# A minibinder for a YbjN domain-containing protein

The target was a YbjN domain-containing protein from Cyanobacteriota, possibly a single domain of it.

Target sequence: MNASPQDTSSTPSIFQTITFFFKEYDLSFLEIEKDKALSLGFEGKNGEYNGLAIAREEENQMVFYSICPVKTPESKRLTIAEFITKANYGLIIGNFELDFKDGEIRYKTSIDVENEKLTSALIKQLVFTNVAMMDKYLPGILSVIYGNASPDEAISQVED

Starting 63-residue binder: MKVIDFEGLELVSKEKDKDERIYTYASDDGKKIVHVKDDDEQKFAVFENGKLVKFVTSPEEVQ

This is the structural model for those sequences.
């Protein structure tokens, strides 16, 4: 008999674990892709952010994105690229990304649990550290896009 | 598109980027307000001497 060990149904999926975490934290969310992706809103000190939680079941991974509330105009994308490269250097958990096609800025956190369990404590860190980092740097992003700050000036405004 | 009357500031530029219109207001004393608007939303970034001091969604919150 060649039953797959991976088909034991007593272990919750990554998606179910994420969903349970958000319900227990009383966070409102919308399932935007069945059994895979949840969308949320977060309010920080400096702005409001869409969040995207993604379960990668076959890979045993969770990914979380916070989305910057402003898009980068084409004329500012290289300057933002320099800013986020400087911000990323030295960050321990997660990183900023810029989509050059549409100017979207996002912060990514992720974990591969492999043979371990995805716990509420791990999800908490992936989600709230992420939003906190986006919120910390948003004033620098806005200074580059709308304030004509250089990358170095904007870094100084948010890191000291 | 309507121009907002911010006391002590003059509209100094209007720009369009894709679906967004961007209005910049400035004063002689270093205050700058950038009003960003599309069909669904508006946002205001307020700068004092080149530093962001507010980012809000209604004109009443701009001071």
């Amino acid at each position: 008999m060649n039953a797959s060990p991976q088909d034991t149904s007593s272990t919750p999926s990554i998606f179910q674990t994420i969903t349970f975490f958000f319900k227990e934290y009383d966070l409102s969310f919308l399932e935007i892709e069945k059994d895979k992706a949840l969308s949320l809103g977060f309010e920080g000190k400096n702005g409001e952010y869409n969040g995207l939680a993604i379960a990668r079941e076959e890979e045993n991974q969770m990914v979380f994105y916070s989305i910057c509330p402003v898009k980068t105009p084409e004329s500012k994308r290289l300057t933002i690229a320099e800013f986020i490269t400087k911000a990323n250097y030295g960050l321990i958990i997660g990183n900023f990304e810029l989509d050059f096609k549409d100017g979207e800025i996002r912060y990514k956190t992720s974990i591969d649990v492999e043979n371990e369990k995805l716990t509420s404590a791990l999800i908490k860190q992936l989600v709230f550290t992420n939003v906190a980092m986006m919120d910390k740097y948003l004033p620098g992003i806005l200074s580059v896009i709308y304030g004509n700050a250089s990358p170095d000036e904007a870094i100084s405004q948010v890191e000291d | 598109m309507k121009v907002i009357d911010f006391e002590g500031l003059e509209l100094v530029s209007k720009e369009k980027d894709k679906d967004e219109r961007i209005y910049t207001y400035a004063s002689d004393d270093g205050k700058k307000i950038v009003h960003v608007k599309d069909d669904d939303e508006q946002k205001f970034a307020v700068f004092e001497n080149g530093k962001l001091v507010k980012f809000v969604t209604s004109p009443e919150e701009v001071q």

The target's site comprised a helical stretch bearing L138, P139, L142, S143 and Y146, the adjoining G147, and a loop from P69 to P73 leading into E74 and R77. All structures were computed, and every effect on binding is an estimate untested by experiment. Each round changed the best binder so far, called the incumbent.

## The central strands

Round 1 made D38→A, which was predicted to be a large loss for binding. The complex no longer had a reliable pose. Binder D38, on strand 3, had made no steady target contact, so the contacts did not explain the result.

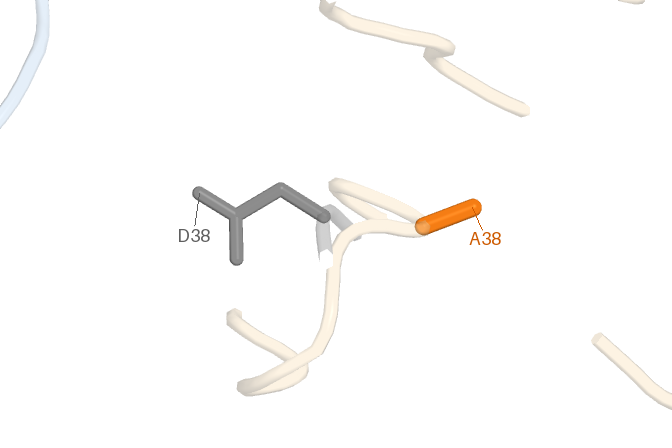
D38→A laid onto the earlier pose, with the old side chain gray and the new one orange; target residues, blue in close-ups, are too distant to appear. The close-ups each come from a single predicted structure, whose polar contacts are dashed; a bond that most other predictions lack is treated as absent in the text.

In round 2, the binder bearing A45→V outperformed the incumbent in the prediction and replaced it. Alanine on strand 4 had only grazed target Y146, whereas valine packed against both L142 and Y146. Its extra methyl groups probably filled space beside these hydrophobic side chains.

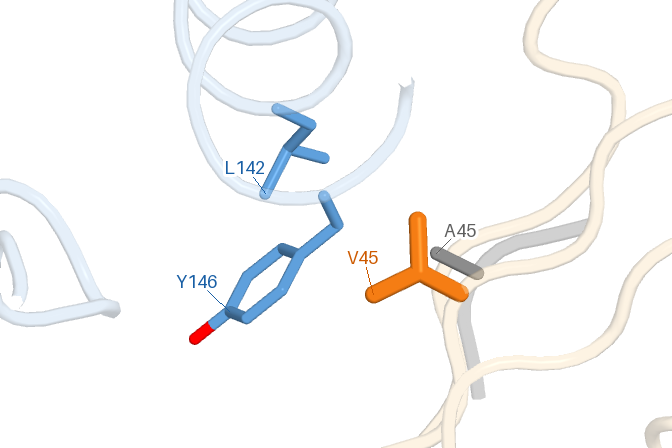
A45→V with target L142 and Y146.

Round 3 combined K43→R/F47→A/F55→M, which was expected to weaken binding greatly. No dependable pose emerged. Binder K43 had hydrogen-bonded to the backbone of target P69, F47 had covered target S143, Y146 and G147, and F55 had spanned target P69, V70, L138 and L142. Removing both aromatic rings was a plausible cause, though no change could be blamed individually.

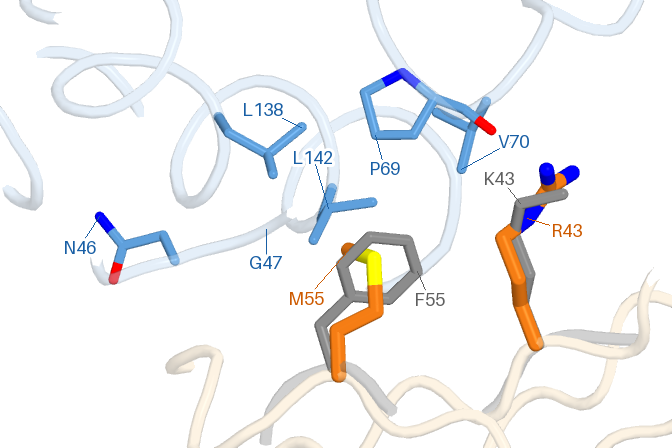
F55→M and K43→R laid onto the earlier pose, near target P69, V70, L138 and L142.

Round 4 tried G50→F/F55→M, a large computed loss. Methionine on strand 5 retained target P69, V70 and L142 but missed L138. Phenylalanine at loop position 50 found no steady partner, where glycine had brushed target Q157. Either poorer packing or the loss of a flexible loop glycine could have been responsible.

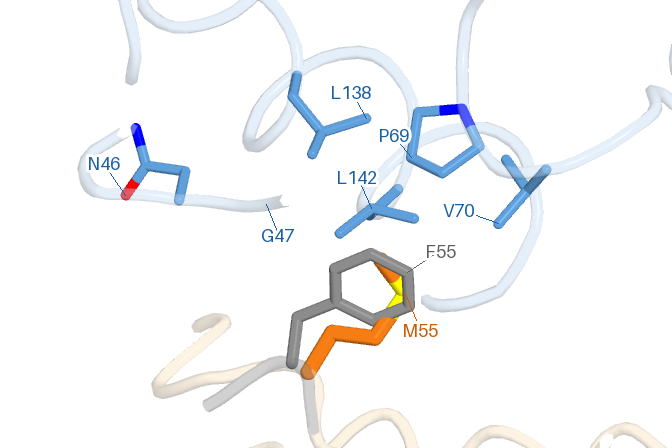
F55→M with target P69, V70, L138 and L142.

In round 5, the binder bearing F55→V fell far below the incumbent in predicted binding. Its position on the target became uncertain. Valine was probably too short to bridge the target's P69–V70 loop and L138–L142 helical surface as phenylalanine had.

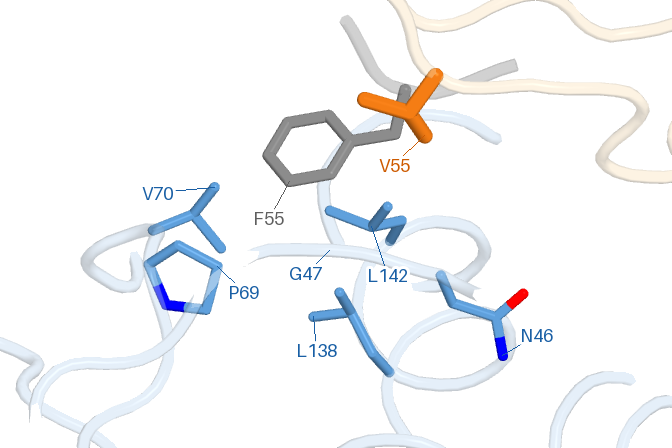
F55→V with target P69, V70, L138 and L142.

## Along the target helix

Round 6 made L52→V, which left predicted binding about unchanged, so the incumbent stayed. Valine on strand 5 kept target P139 and L142 and added S143, suggesting room for a smaller hydrophobic residue. Elsewhere, binder K51 gained target Q157, while binder D17 left target P73 and binder K32 lost its hydrogen bond to target Y146.

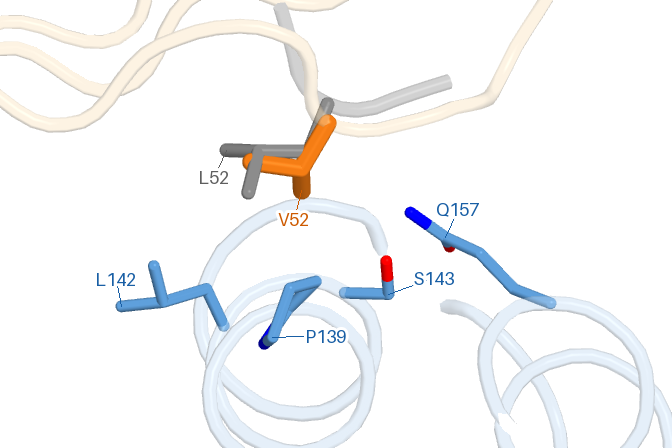
L52→V with target P139, L142, S143 and Q157.

Round 7 tested V36→I, a non-event for modeled binding that was not retained. Both side chains packed on target Y146 from strand 3, so the extra carbon found no new partner. Binder K43 lost contact with target V70.

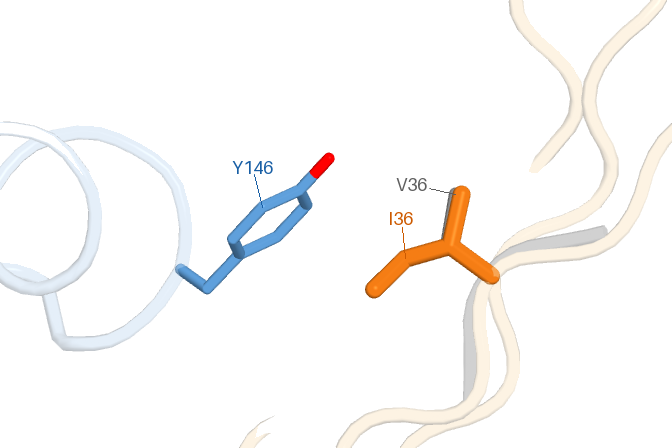
V36→I with target Y146.

In round 8, the binder bearing F47→W was predicted to underperform the incumbent badly. It had no trustworthy pose. Phenylalanine on strand 4 had lain against target S143, Y146 and G147, and the larger indole probably could not fit so close to the helix end.

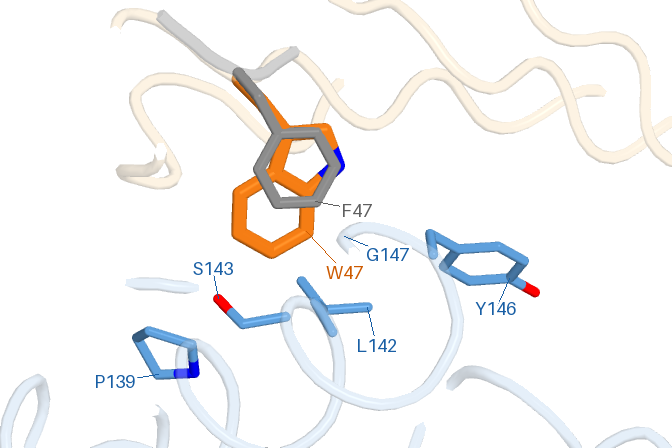
F47→W laid onto the earlier pose, with target S143, Y146 and G147.

## The polar rim

Round 9 paired E20→Q/V36→I, which was expected to strengthen binding and gave the new incumbent. I36 still packed on target Y146. Glutamate on strand 2 had grazed target K71 and Y146, while glutamine grazed only K71. Binder D17 gained a salt bridge to target R77. Since V36→I alone had been neutral, removing the charge at position 20 probably helped, by itself or together with isoleucine.

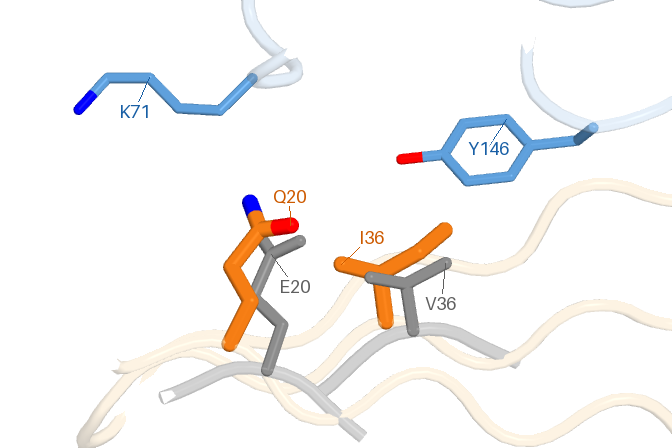
E20→Q/V36→I with target K71 and Y146.

Round 10 introduced E15→N/K18→R, a predicted loss for binding. Binder position 15, on strand 1, gave up faint contacts with target P73 and S75, and loop position 18 those with target K101 and D102. Binder D17 also lost a hydrogen bond to the backbone of target E74, suggesting that this edge had loosened.

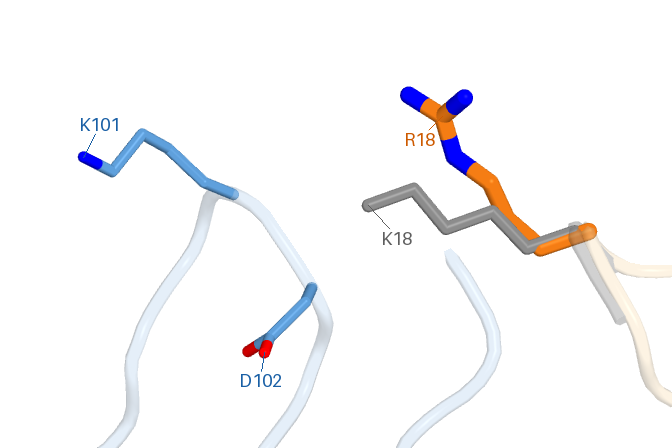
K18→R with target K101 and D102.

In round 11, the binder bearing K18→G/K37→I/K43→H outperformed the incumbent in the model and succeeded it. Histidine on strand 4 packed on target P69, as lysine had, while G18 and I37 had no steady partners. Binder Q20 now packed on target K71 and hydrogen-bonded to its backbone. Shedding three lysines may have eased the approach to target K71 and R77, but their contributions were not separated.

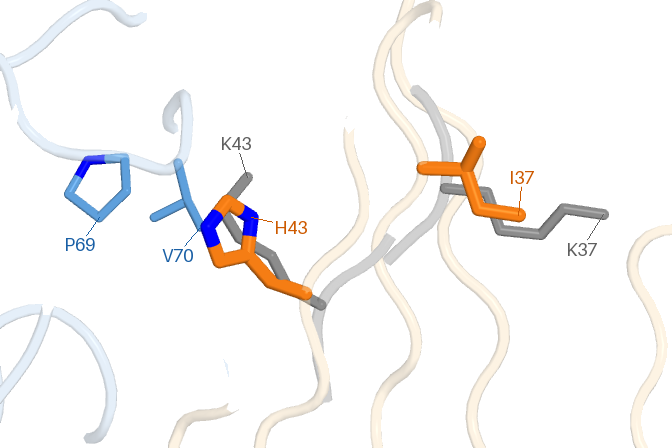
K43→H and K37→I with target P69 and V70.

Round 12 made K51→Q/V62→A, which was expected to weaken binding. Neither original residue had held the target, and Q51 on strand 5 merely brushed target Q157. The effect seemed indirect: binder H35 replaced K32 and V34 against target Y146, binder I37 reached target V70, and binder Q20 stopped packing on target K71.

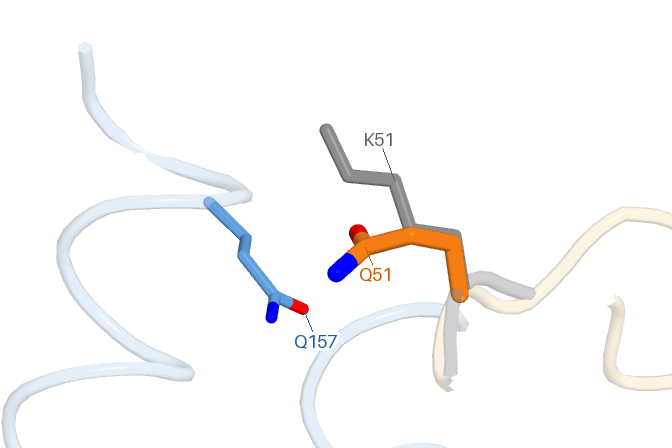
K51→Q with target Q157.

## The sheet face and outer loops

Round 13 tried V34→F, a large loss for predicted binding. Valine had packed on target Y146, but phenylalanine made no steady contact. Binder K32 and I36 also lost that tyrosine, while H35 and I37 took it up. Because neighboring side chains point to opposite faces of a strand, the bulky ring had probably forced strand 3 to sit differently.

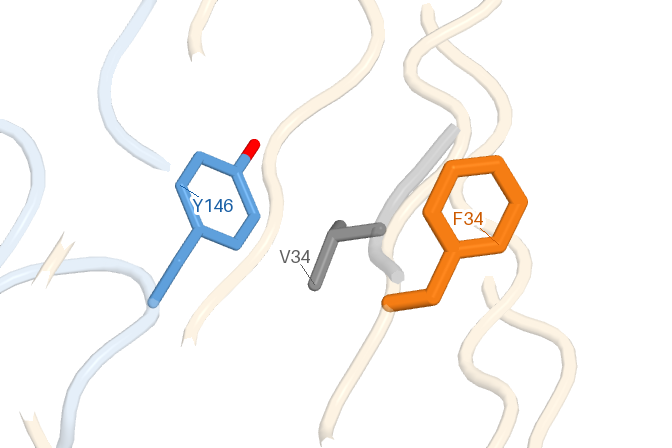
V34→F with target Y146.

In round 14, the binder bearing H43→V underperformed the incumbent in the prediction. Histidine had packed on target P69, whereas valine only skimmed V70. The short, branched side chain apparently lacked the reach of histidine or lysine.

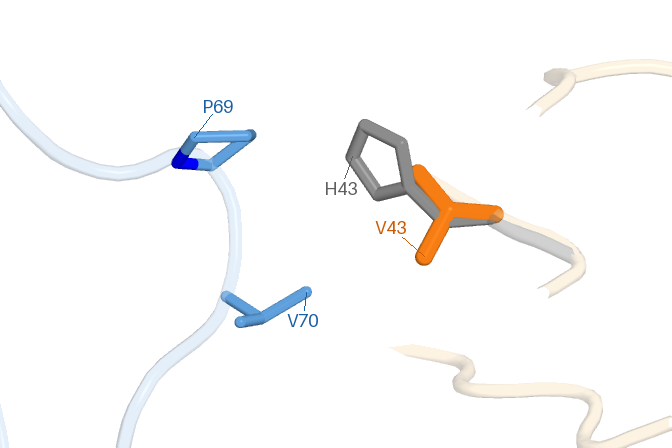
H43→V with target P69 and V70.

Round 15 combined F6→M/K51→Q/E60→L, which was expected to weaken binding. None of these loop or strand 5 positions held the target before or after, leaving the result unexplained. K51→Q was shared with round 12 but was never tested alone.

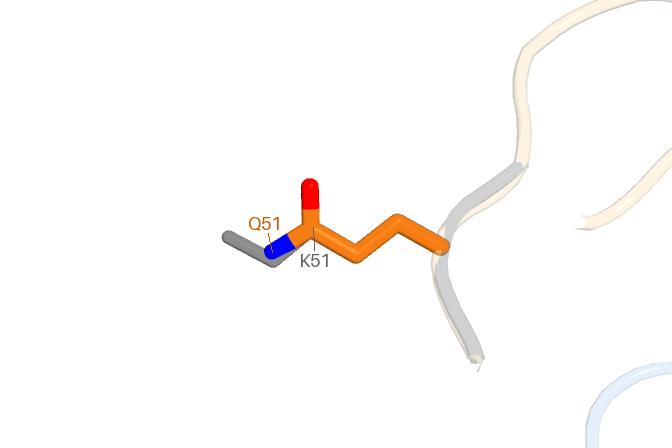
K51→Q, with no target residue near enough to be drawn.

Round 16 made I36→V/V45→I/F47→K, a large computed loss. The model could not place the binder with confidence. All three original residues had packed on target Y146. Valine had already been tolerated at position 36, so suspicion fell on crowding at 45 or a charge replacing the ring at 47.

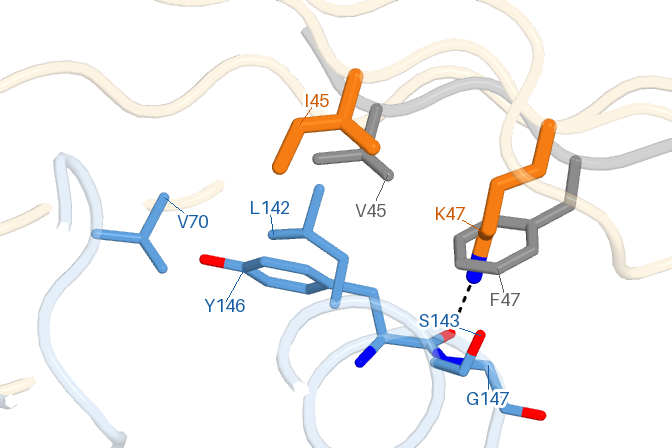
F47→K and V45→I with target V70, L142, S143, Y146 and G147.

In round 17, the binder bearing E7→D was predicted to perform like the incumbent, which stayed. The change kept the charge of a loop residue that had no steady target contact in either form.

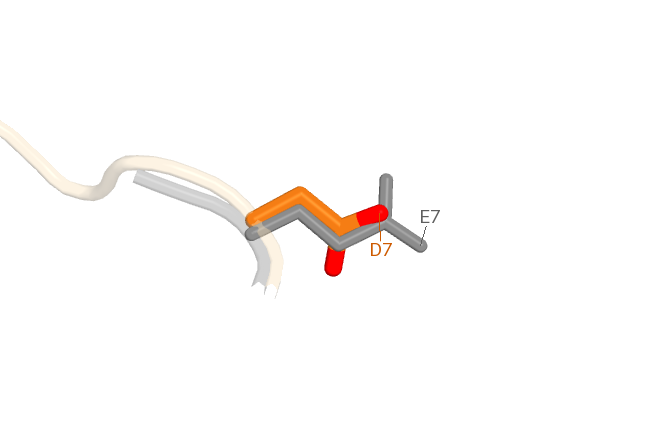
E7→D, with no target residue near enough to be drawn.

Round 18 tested K32→E/H43→N/F47→M, which was expected to weaken binding greatly. Glutamate lost the lysine's hydrogen bond to the backbone of target Y146. Methionine kept target Y146 but not S143 or G147, and binder V45 lost target L142. Asparagine hydrogen-bonded to the backbone of target P69 and packed on V70, but this apparently could not offset the thinner coverage of the helix.

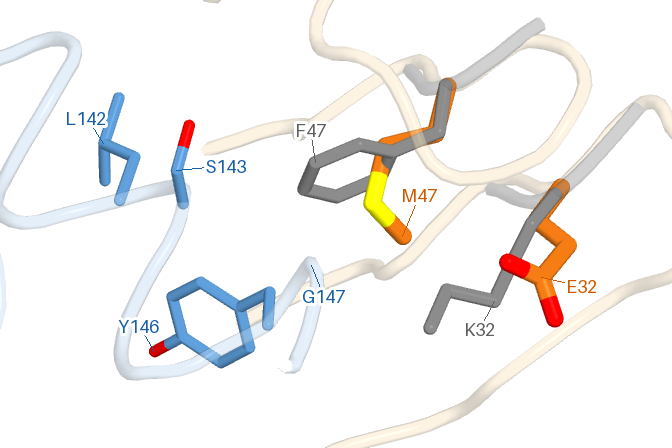
F47→M and K32→E with target L142, S143, Y146 and G147.

## The interface as a whole

The best design came from round 11 and carried K18→G/E20→Q/V36→I/K37→I/K43→H/A45→V. Its predicted binding was far better than that of the starting binder, and its interface was modeled with confidence.

Final binder: MKVIDFEGLELVSKEKDGDQRIYTYASDDGKKIVHIIDDDEQHFVVFENGKLVKFVTSPEEVQ

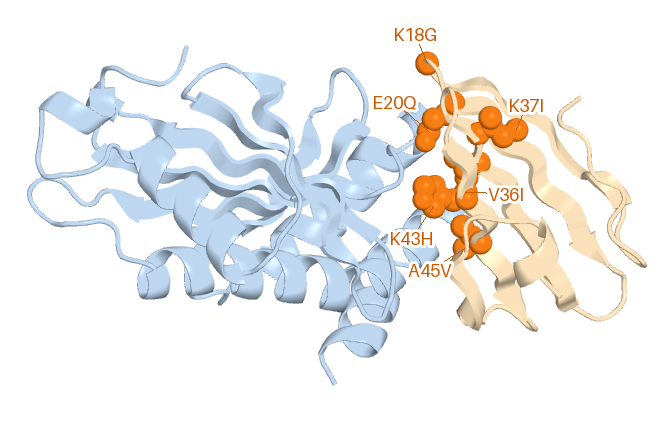
The final complex, with the target pale blue, the binder pale orange and side chains that differ from the start as orange spheres.

The predictions favored a closely fitted hydrophobic sheet around target Y146 and L142, formed by binder I22, V34, I36, V45, F47, L52 and F55. Valine suited positions 34 and 45, while 36 accepted valine or isoleucine and 52 leucine or valine. Phenylalanine was preferred at 47, against the helix end, and at 55, between helix and loop. Every variant replacing either fared far worse, although only F47→W and F55→V were tested alone.

At the rim, the favored design had histidine at 43 reaching target P69, neutral glutamine at 20 bonding to the backbone of target K71, and aspartate at 17 pairing with target R77. Binder K32 bonded to the backbone of target Y146, though that bond was once lost without predicted cost. The predictions argued against bulky rings at 34, tryptophan at 47, and valine at 43 or 55. They also favored keeping binder D38, which mattered despite having no steady target contact.